Minibinder recognition of internal virion protein B from Reyranella

Target, internal virion protein B (possibly a single domain of it): MCVEPTTAMAGASLAIGTAQAVSKYAAGQEDAASQRAYQAQAKYNAEVARNQTYDQIGMRQQQEIDAASQALFDNSIRAIKARATADAGAADAGVQGNSVESVARNVYMEQGRIDSATERNTKMSVQQLQEEKKQADAQYRSRTNLPEVRGPSALGLGLEIAGAGLSAYDLYDRPNRINGGGGTGKKNS

Starting binder: SEEIERLFEWAAVQLVKFKKGRPATKEELKETLRWIREKAKEIGPEETLEMLREEIRELREERQ

Computed backbone of the complex, before any changes:
Amino acid sequence: MCVEPTTAMAGASLAIGTAQAVSKYAAGQEDAASQRAYQAQAKYNAEVARNQTYDQIGMRQQQEIDAASQALFDNSIRAIKARATADAGAADAGVQGNSVESVARNVYMEQGRIDSATERNTKMSVQQLQEEKKQADAQYRSRTNLPEVRGPSALGLGLEIAGAGLSAYDLYDRPNRINGGGGTGKKNS
Amino acid sequence: SEEIERLFEWAAVQLVKFKKGRPATKEELKETLRWIREKAKEIGPEETLEMLREEIRELREERQ
């Protein structure tokens, strides 16, 4: 079997170019996979950090609600004792009527004022904690806004293989033929 | 009175919550309320509320 030098050189050039293109493509795929794994780990770590922050905020919110409940309870006890003391003093002195009723009403109004202030402050504190959750979400989005890791282009590989083939064909001294359009090729068993 | 009874109910919820580290069951609340009412018969409702206030505060601080 006689193989002309030009034919042997074209075949060797095509084989070498194809092997180089395939090797470069495979290395690029491994680099992209490694970077995707690293990004997935970074996103997981950011999610864990956000969830830890959520847990801390949740504990603070429960502590605020518990403290508010205690303050409301304490204020109710104080108001009950103040009214009982006023009633007992009036009975001892024999004083009844509008004076005792006015003291009781003032105690009720003060109780309502303190309770309302406690509830407003607690609501504001809880709302602030909800804003801190939104800030944690924003930090999570900032940490996880990573560029898409793209592997080497399959079109780039095809162009490199085609380029090697064109170089091998130029050694062949073949007429240039332009393949227009694509037929829809279907495989047959 | 109705106000005091509501405070007893609130206190029962808090006592069990902080002692158990979880919400109270219906039976736990019933038993705790019975205990509170017996204490109120013994030392009076106002002194009972003061005792409950201090016990709940101490339990809450232990949980922190």
């Amino acid at each position: 079997m006689c193989v002309e030098p030009t034919t042997a050189m074209a075949g060797a050039s095509l084989a070498i170019g194809t092997a180089q293109a395939v090797s470069k493509y495979a290395a690029g795929q491994e680099d992209a996979a490694s970077q995707r794994a690293y990004q997935a780990q970074a996103k997981y770590n950011a999610e864990v950090a956000r969830n830890q922050t959520y847990d801390q905020i949740g504990m603070r919110q429960q502590q605020e609600i518990d403290a508010a409940s205690q303050a409301l309870f304490d204020n109710s006890i104080r108001a009950i004792k103040a009214r009982a003391t006023a009633d007992a003093g009036a009975a001892d002195a024999g004083v009844q009527g509008n004076s005792v009723e006015s003291v009781a009403r003032n105690v009720y109004m003060e109780q309502g004022r303190i309770d309302s202030a406690t509830e407003r402050n607690t609501k504001m504190s809880v709302q602030q904690l909800q804003e801190e959750k939104k800030q944690a979400d924003a930090q999570y989005r900032s940490r996880t806004n990573l560029p898409e890791v793209r592997g080497p282009s399959a079109l780039g590989l095809g162009l490199e293989i085609a380029g090697a083939g064109l170089s091998a064909y130029d050694l062949y001294d073949r007429p240039n033929r332009i393949n227009g359009g694509g037929g829809t090729g279907k495989k047959n068993s | 009175s109705e106000e005091i009874e509501r405070l007893f109910e609130w206190a029962a919820v808090q006592l069990v919550k902080f002692k158990k580290g979880r919400p109270a069951t219906k039976e736990e609340l019933k038993e705790t309320l019975r205990w509170i009412r017996e204490k109120a018969k013994e030392i009076g409702p106002e002194e009972t509320l003061e005792m409950l206030r201090e016990e709940i505060r101490e339990l809450r601080e232990e949980r922190q």

All structures and binding effects described here are computed estimates that only experiment could confirm.

Round 1. The Trp10Met + Glu61Lys variant is examined for binding to the target, and the predicted result is a large loss relative to the baseline, which is the starting binder. Trp10, in the binder's first helix, rests against the target's Ser69 and Phe73, while Glu61, in its third helix, has no lasting contact. The variant cannot be placed on the target with confidence. Losing the broad indole ring is the likelier cause, since a flexible methionine offers a neighbouring aromatic ring less surface, but the two substitutions are not tested apart.

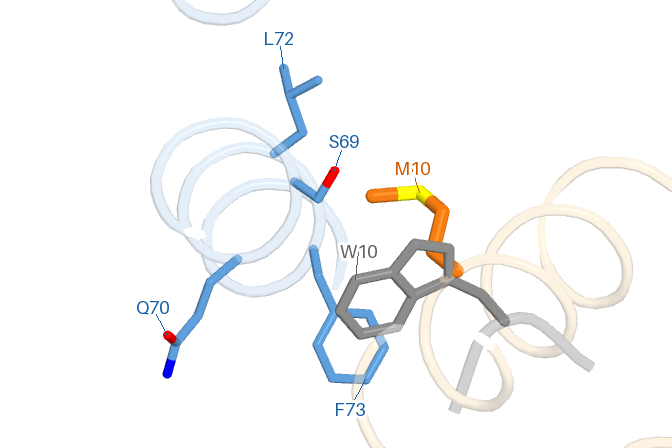
Trp10Met beside the target's Ser69, Gln70, Leu72 and Phe73, with the old side chain in gray, the new one in orange and target residues in blue. Here and below, any dashes link polar atoms that lie close in one sampled model; the text counts only contacts that most of the models share.

Round 2. The Leu52Ile substitution severely compromises predicted affinity for the target. Leu52, in the binder's third helix, only grazes the target's Phe73, yet with isoleucine no reliable binding mode emerges. So light a contact does not explain so large a loss. Isoleucine branches next to the backbone and suits a helix less well than leucine, so the change in shape may disturb the binder's own packing near Phe73.

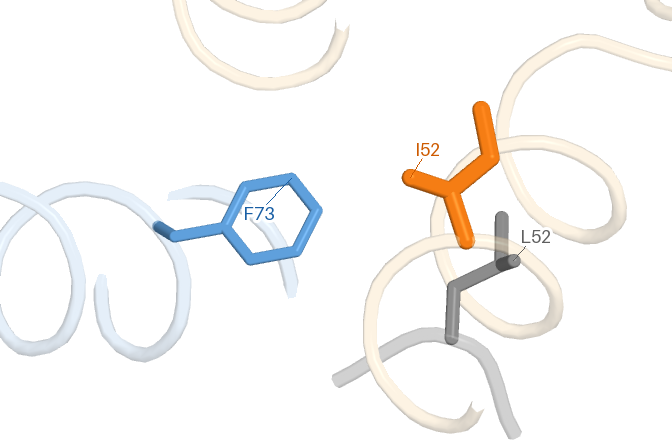
Leu52Ile beside the target's Phe73.

Round 3. The Leu52Phe + Arg60His variant looks, in the model, like a far worse binder than the baseline. Besides the light touch of Leu52 on the target's Phe73, the baseline has Arg60, near the end of the third helix, lying against the target's Asp66. The variant finds no dependable position. Histidine is shorter than arginine and mostly uncharged, so it is probably a poorer neighbour for an aspartate, and phenylalanine may not fit a space shaped for leucine. Either could account for the loss.

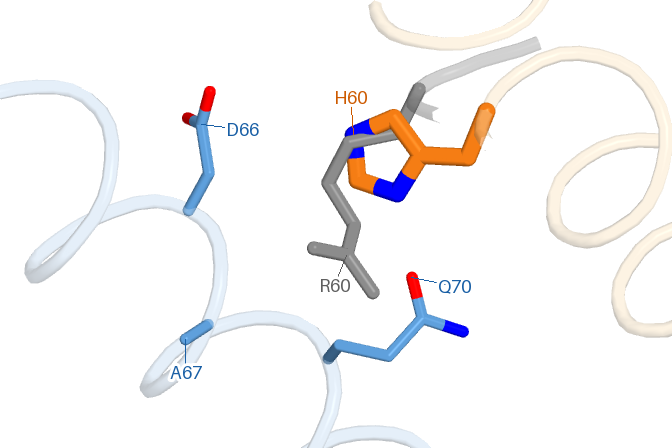
Arg60His with the target's Asp66, Ala67 and Gln70.

Round 4. The Arg60Tyr variant of the binder is predicted to lose much of its affinity. Arginine's contact with the target's Asp66 gives way to a complex too uncertain to interpret. This substitution stands alone, so position 60 is itself sensitive. A long, flexible, positive side chain apparently suits this acidic spot much better than a rigid, neutral ring.

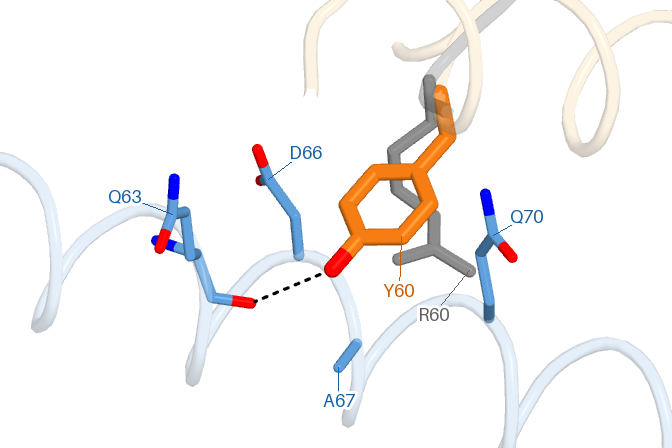
Arg60Tyr with the target's Gln63, Asp66, Ala67 and Gln70.

Round 5. With Arg53Ala + Glu61Lys, the binder may well bind the target much as before, according to the prediction. Arg53, in the third helix, lies across the target's Phe73, Asp74 and Ile77, and its backbone hydrogen-bonds to Gln70. Alanine keeps that bond and the Phe73 contact but gives up the rest. Elsewhere, the binder's Arg57 forms a salt bridge with Asp74, Glu46 settles against Ile80, and Arg60 reaches Ala67, which may offset what is lost. Lys61 stays clear of the target, and its tolerance here points further toward Trp10Met as the trouble in round 1. The starting binder remains the baseline.

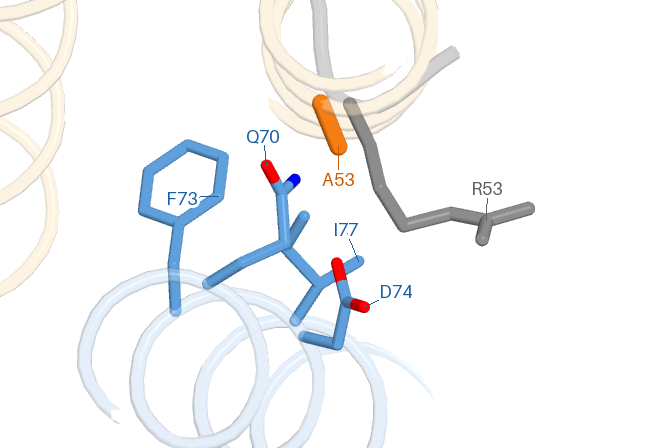
Arg53Ala with the target's Gln70, Phe73, Asp74 and Ile77.

Round 6. Here Glu46Ile raises predicted binding. Glu46, early in the binder's third helix, merely brushes the target's Ile80 and Ala84, whereas isoleucine packs against Ile80 and Lys81. A hydrophobic side chain probably matches this patch better than a carboxylate, because it can cover both the target's isoleucine and, presumably, the hydrocarbon stem of its lysine. The gain belongs to this substitution alone, and Ile46 enters the baseline.

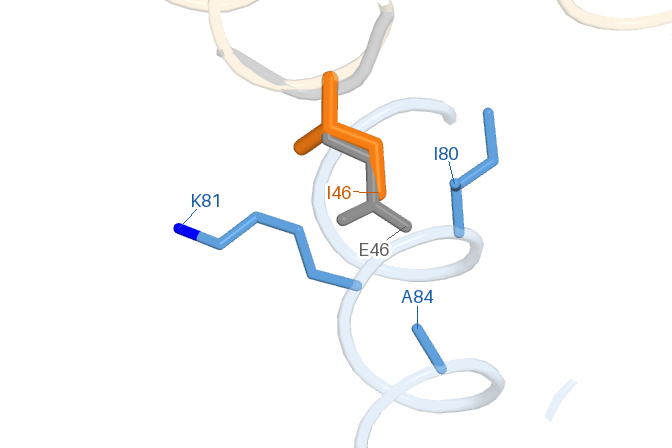
Glu46Ile with the target's Ile80, Lys81 and Ala84.

Round 7. When binding is computed for Lys17Met + Leu49Gln, the result is a large loss relative to the baseline. Lys17, in the binder's first helix, forms a salt bridge with the target's Asp66, and Leu49, in the third, sits against Phe73 and Ile77. No credible complex is found for the variant. Methionine cannot supply the charge, and glutamine brings a polar amide to a hydrophobic surface. Both are plausible liabilities, and their shares are unknown.

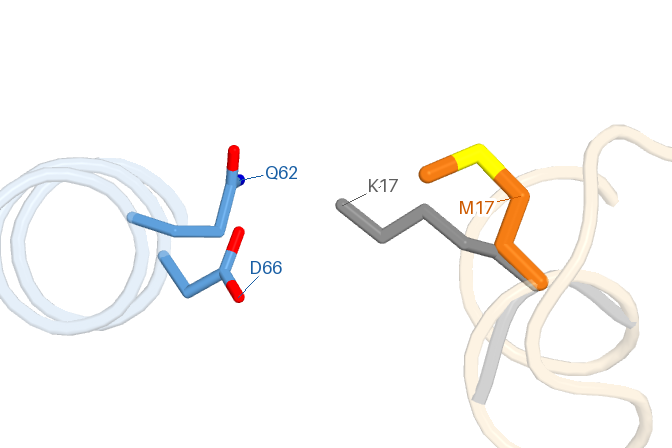
Lys17Met near the target's Gln62 and Asp66, with the variant laid onto the baseline's pose.

Round 8. The Val13Pro + Glu62Ala pair boosts modelled affinity for the target. Neither binder position, 13 in the first helix or 62 in the third, holds a steady contact before or after. The differences appear elsewhere: the backbone of the binder's Arg57 gains a hydrogen bond to the target's Gln70, and Arg60 gains contact with Ala67. Proline tends to bend a helix and might adjust how the binder sits, while alanine favors helix formation and removes a negative charge. These indirect explanations are conjecture, and neither substitution can take the credit alone. Both are carried forward.

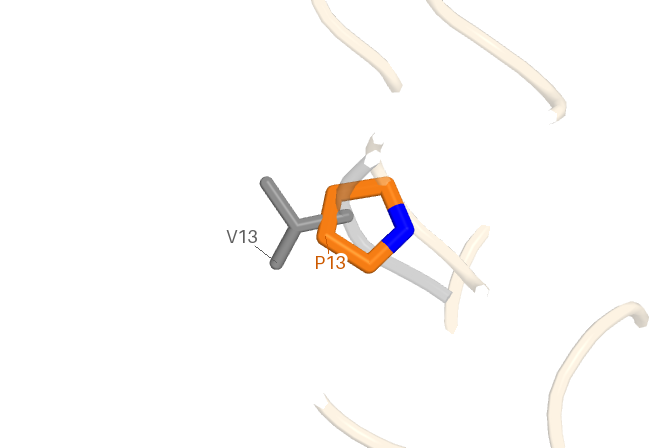
Val13Pro, with no target residue near enough to be drawn.

Round 9. The Trp10Lys + Lys17Gln variant looks like a far worse binder than the baseline in the prediction. It removes both the binder's tryptophan from the target's Ser69 and Phe73 and the lysine that pairs with Asp66, and its position on the target becomes uncertain. Lysine is a narrow, charged replacement for an aromatic ring, and glutamine cannot form a salt bridge. The result agrees with rounds 1 and 7, although neither position is changed in isolation.

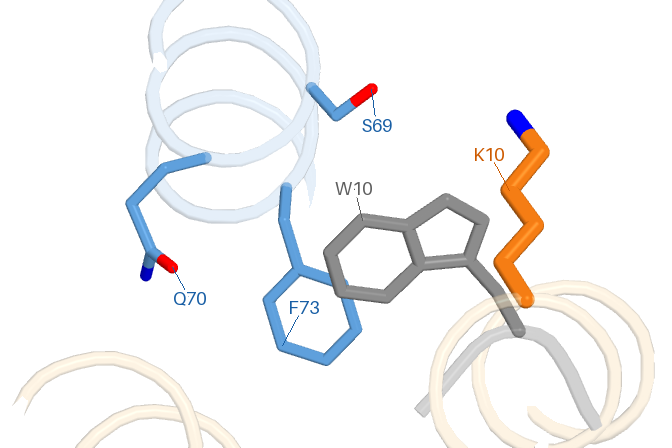
Trp10Lys with the target's Ser69, Gln70 and Phe73.

Round 10. The Leu49His + Arg60Tyr variant suffers a steep fall in computed affinity. In the baseline, the binder's Leu49 covers the target's Phe73 and Ile77, and Arg60 lies along Asp66, Ala67 and Gln70. The variant has no well-defined binding mode. Arg60Tyr is very damaging by itself in round 4, so this result says little about histidine at 49, though a polar ring seems an unlikely match for that hydrophobic patch.

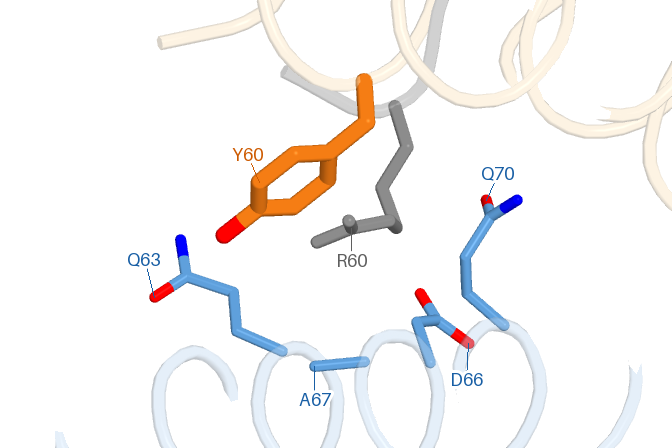
Arg60Tyr with the target's Gln63, Asp66, Ala67 and Gln70, the variant being laid onto the baseline's pose.

Round 11. With Leu49Tyr + Gln64Asn, the binder is expected to bind the target far less avidly. Leu49 touches the target's Phe73 and Ile77, and Gln64, at the binder's tail, touches the target's Gln63. The variant adopts a different pose in which neither new residue keeps a steady contact. Tyrosine may be too bulky for the leucine's place, and the shorter asparagine may also contribute. Glutamine, histidine and tyrosine at 49 all accompany large losses, which suggests a need for a compact, nonpolar side chain, though each comes with a second substitution.

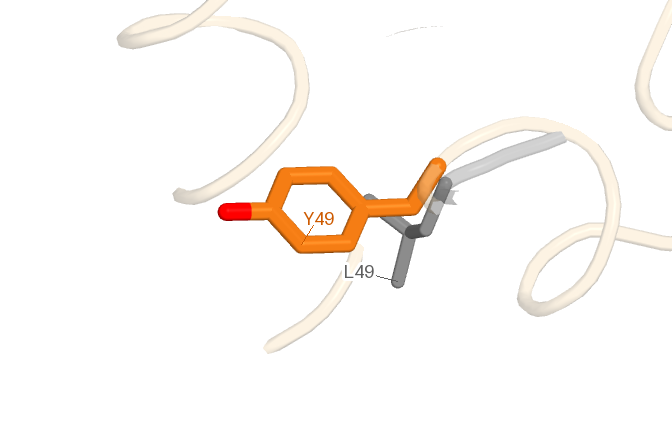
Leu49Tyr, with the old binder laid onto the new pose and no target residue near enough to be drawn.

Round 12. Here Arg53Ala + Glu55Lys raises predicted binding. As in round 5, the binder's Ala53 keeps the backbone hydrogen bond to the target's Gln70 and the contact with Phe73, while releasing Asp74 and Ile77. In the resulting complex, the binder's Arg57 pairs with Asp74. Position 55, also in the third helix, has no stable contact as glutamate or lysine, though the charge reversal could help at a distance near the target's aspartates. Arg53Ala gives only parity with a different partner and baseline, so the gain cannot be assigned to it alone. Both substitutions join the baseline.

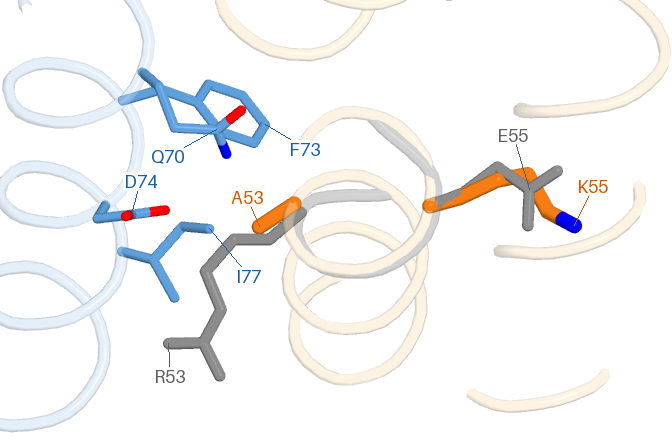
Arg53Ala and Glu55Lys, shown with the target's Gln70, Phe73, Asp74 and Ile77.

Round 13. For Glu3Asp + Ala53Glu, the computed result is a loss of binding relative to the baseline. Glu3, at the start of the binder's first helix, packs against the target's Ile80 and forms a salt bridge with Arg83, and the shorter aspartate hardly reaches either. Glu53 keeps the contacts of alanine and extends to the target's Asp74 and Ile77, but this places one negative charge beside another. The broken salt bridge and the likely repulsion may both cost affinity, despite the added packing.

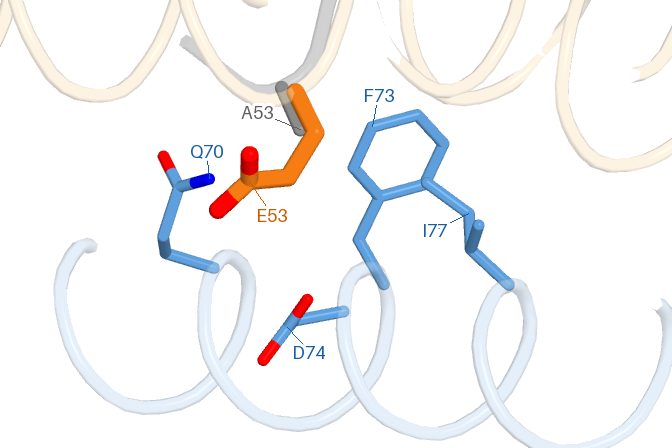
Ala53Glu with the target's Gln70, Phe73, Asp74 and Ile77.

Round 14. The Arg60Ala substitution compromises predicted affinity for the target. The binder's arginine rests on the target's Asp66 and Ala67, while alanine only skims Gln70. The binder's Ile56 gains contact with Gln70, but the backbone hydrogen bonds from Ala53 and Arg57 to that residue disappear. Arg60 thus seems to help seat this stretch of the third helix. The loss is milder than with tyrosine, perhaps because alanine removes a useful side chain without adding an awkward ring.

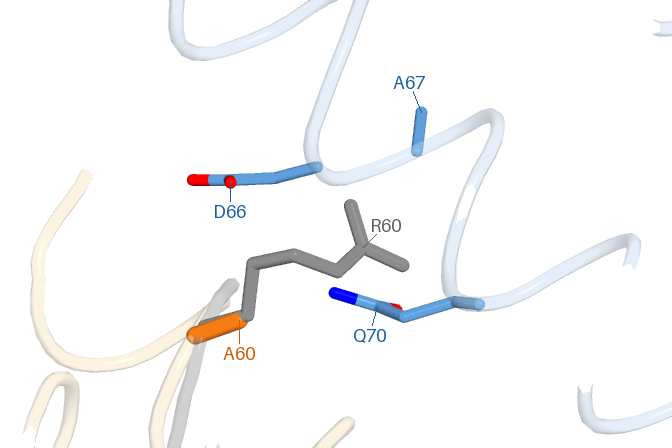
Arg60Ala with the target's Asp66, Ala67 and Gln70.

Round 15. The Ile56Thr + Arg60Tyr variant is modelled as a far worse binder than the baseline. Binder position 56 makes only glancing contact with the target's Gln70 as either residue. Tyr60 stays against Asp66, loses Ala67, and packs against the target's Gln63 while hydrogen-bonding to its backbone. Meanwhile, the bond from the binder's Ala53 to Gln70 is lost. The new contacts apparently do not replace what arginine provides, in keeping with the other Tyr60 variants, although threonine may add to the loss.

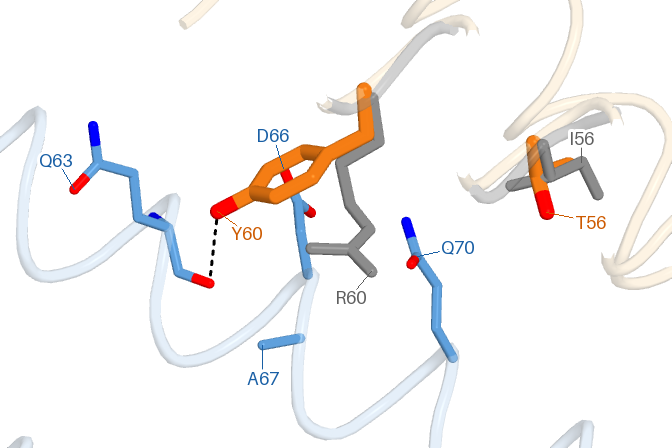
Arg60Tyr and Ile56Thr, shown with the target's Gln63, Asp66, Ala67 and Gln70.

The best design overall is the baseline from round 12, carrying Val13Pro + Glu46Ile + Arg53Ala + Glu55Lys + Glu62Ala. It is predicted to bind far better than the starting binder, with a confidently modelled interface.

Final binder: SEEIERLFEWAAPQLVKFKKGRPATKEELKETLRWIREKAKEIGPIETLEMLAEKIRELREARQ

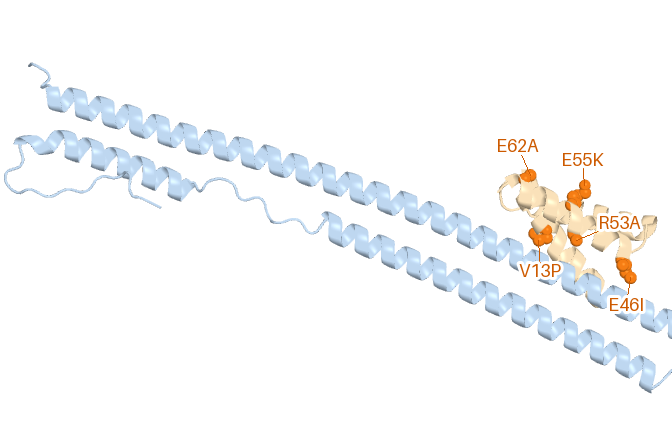
The whole final complex, with the target in pale blue, the binder in pale orange and the side chains that differ from the start as orange spheres.

The predictions favor a binder whose first and third helices cover a hydrophobic strip on the target's helical surface. At its centre, the target's Phe73 is surrounded by the binder's Leu7, Trp10, Ala11, Leu49, Leu52 and Ala53. A large aromatic residue appears to suit position 10, and leucine suits 49 and 52, with even isoleucine poorly tolerated at 52. A hydrophobic side chain at 46 extends the cover to the target's Ile80 and Lys81. Position 53 can be small, since its hydrogen bond to the target's Gln70, like that of Arg57, comes from the backbone.

Around this strip, the favored designs offer complementary charges with enough reach: the binder's Lys17 and Arg60 near the target's Asp66, Arg57 for Asp74, Glu50 for Lys81, and Glu3 for Arg83. The clearest predicted penalties come from replacing Arg60, especially with tyrosine, and from changing Leu52. Paired substitutions also argue, less directly, against losing the ring at 10 or the charge at 17, putting polar or bulky residues at 49, shortening Glu3, and placing an acid at 53 beside the target's Asp74.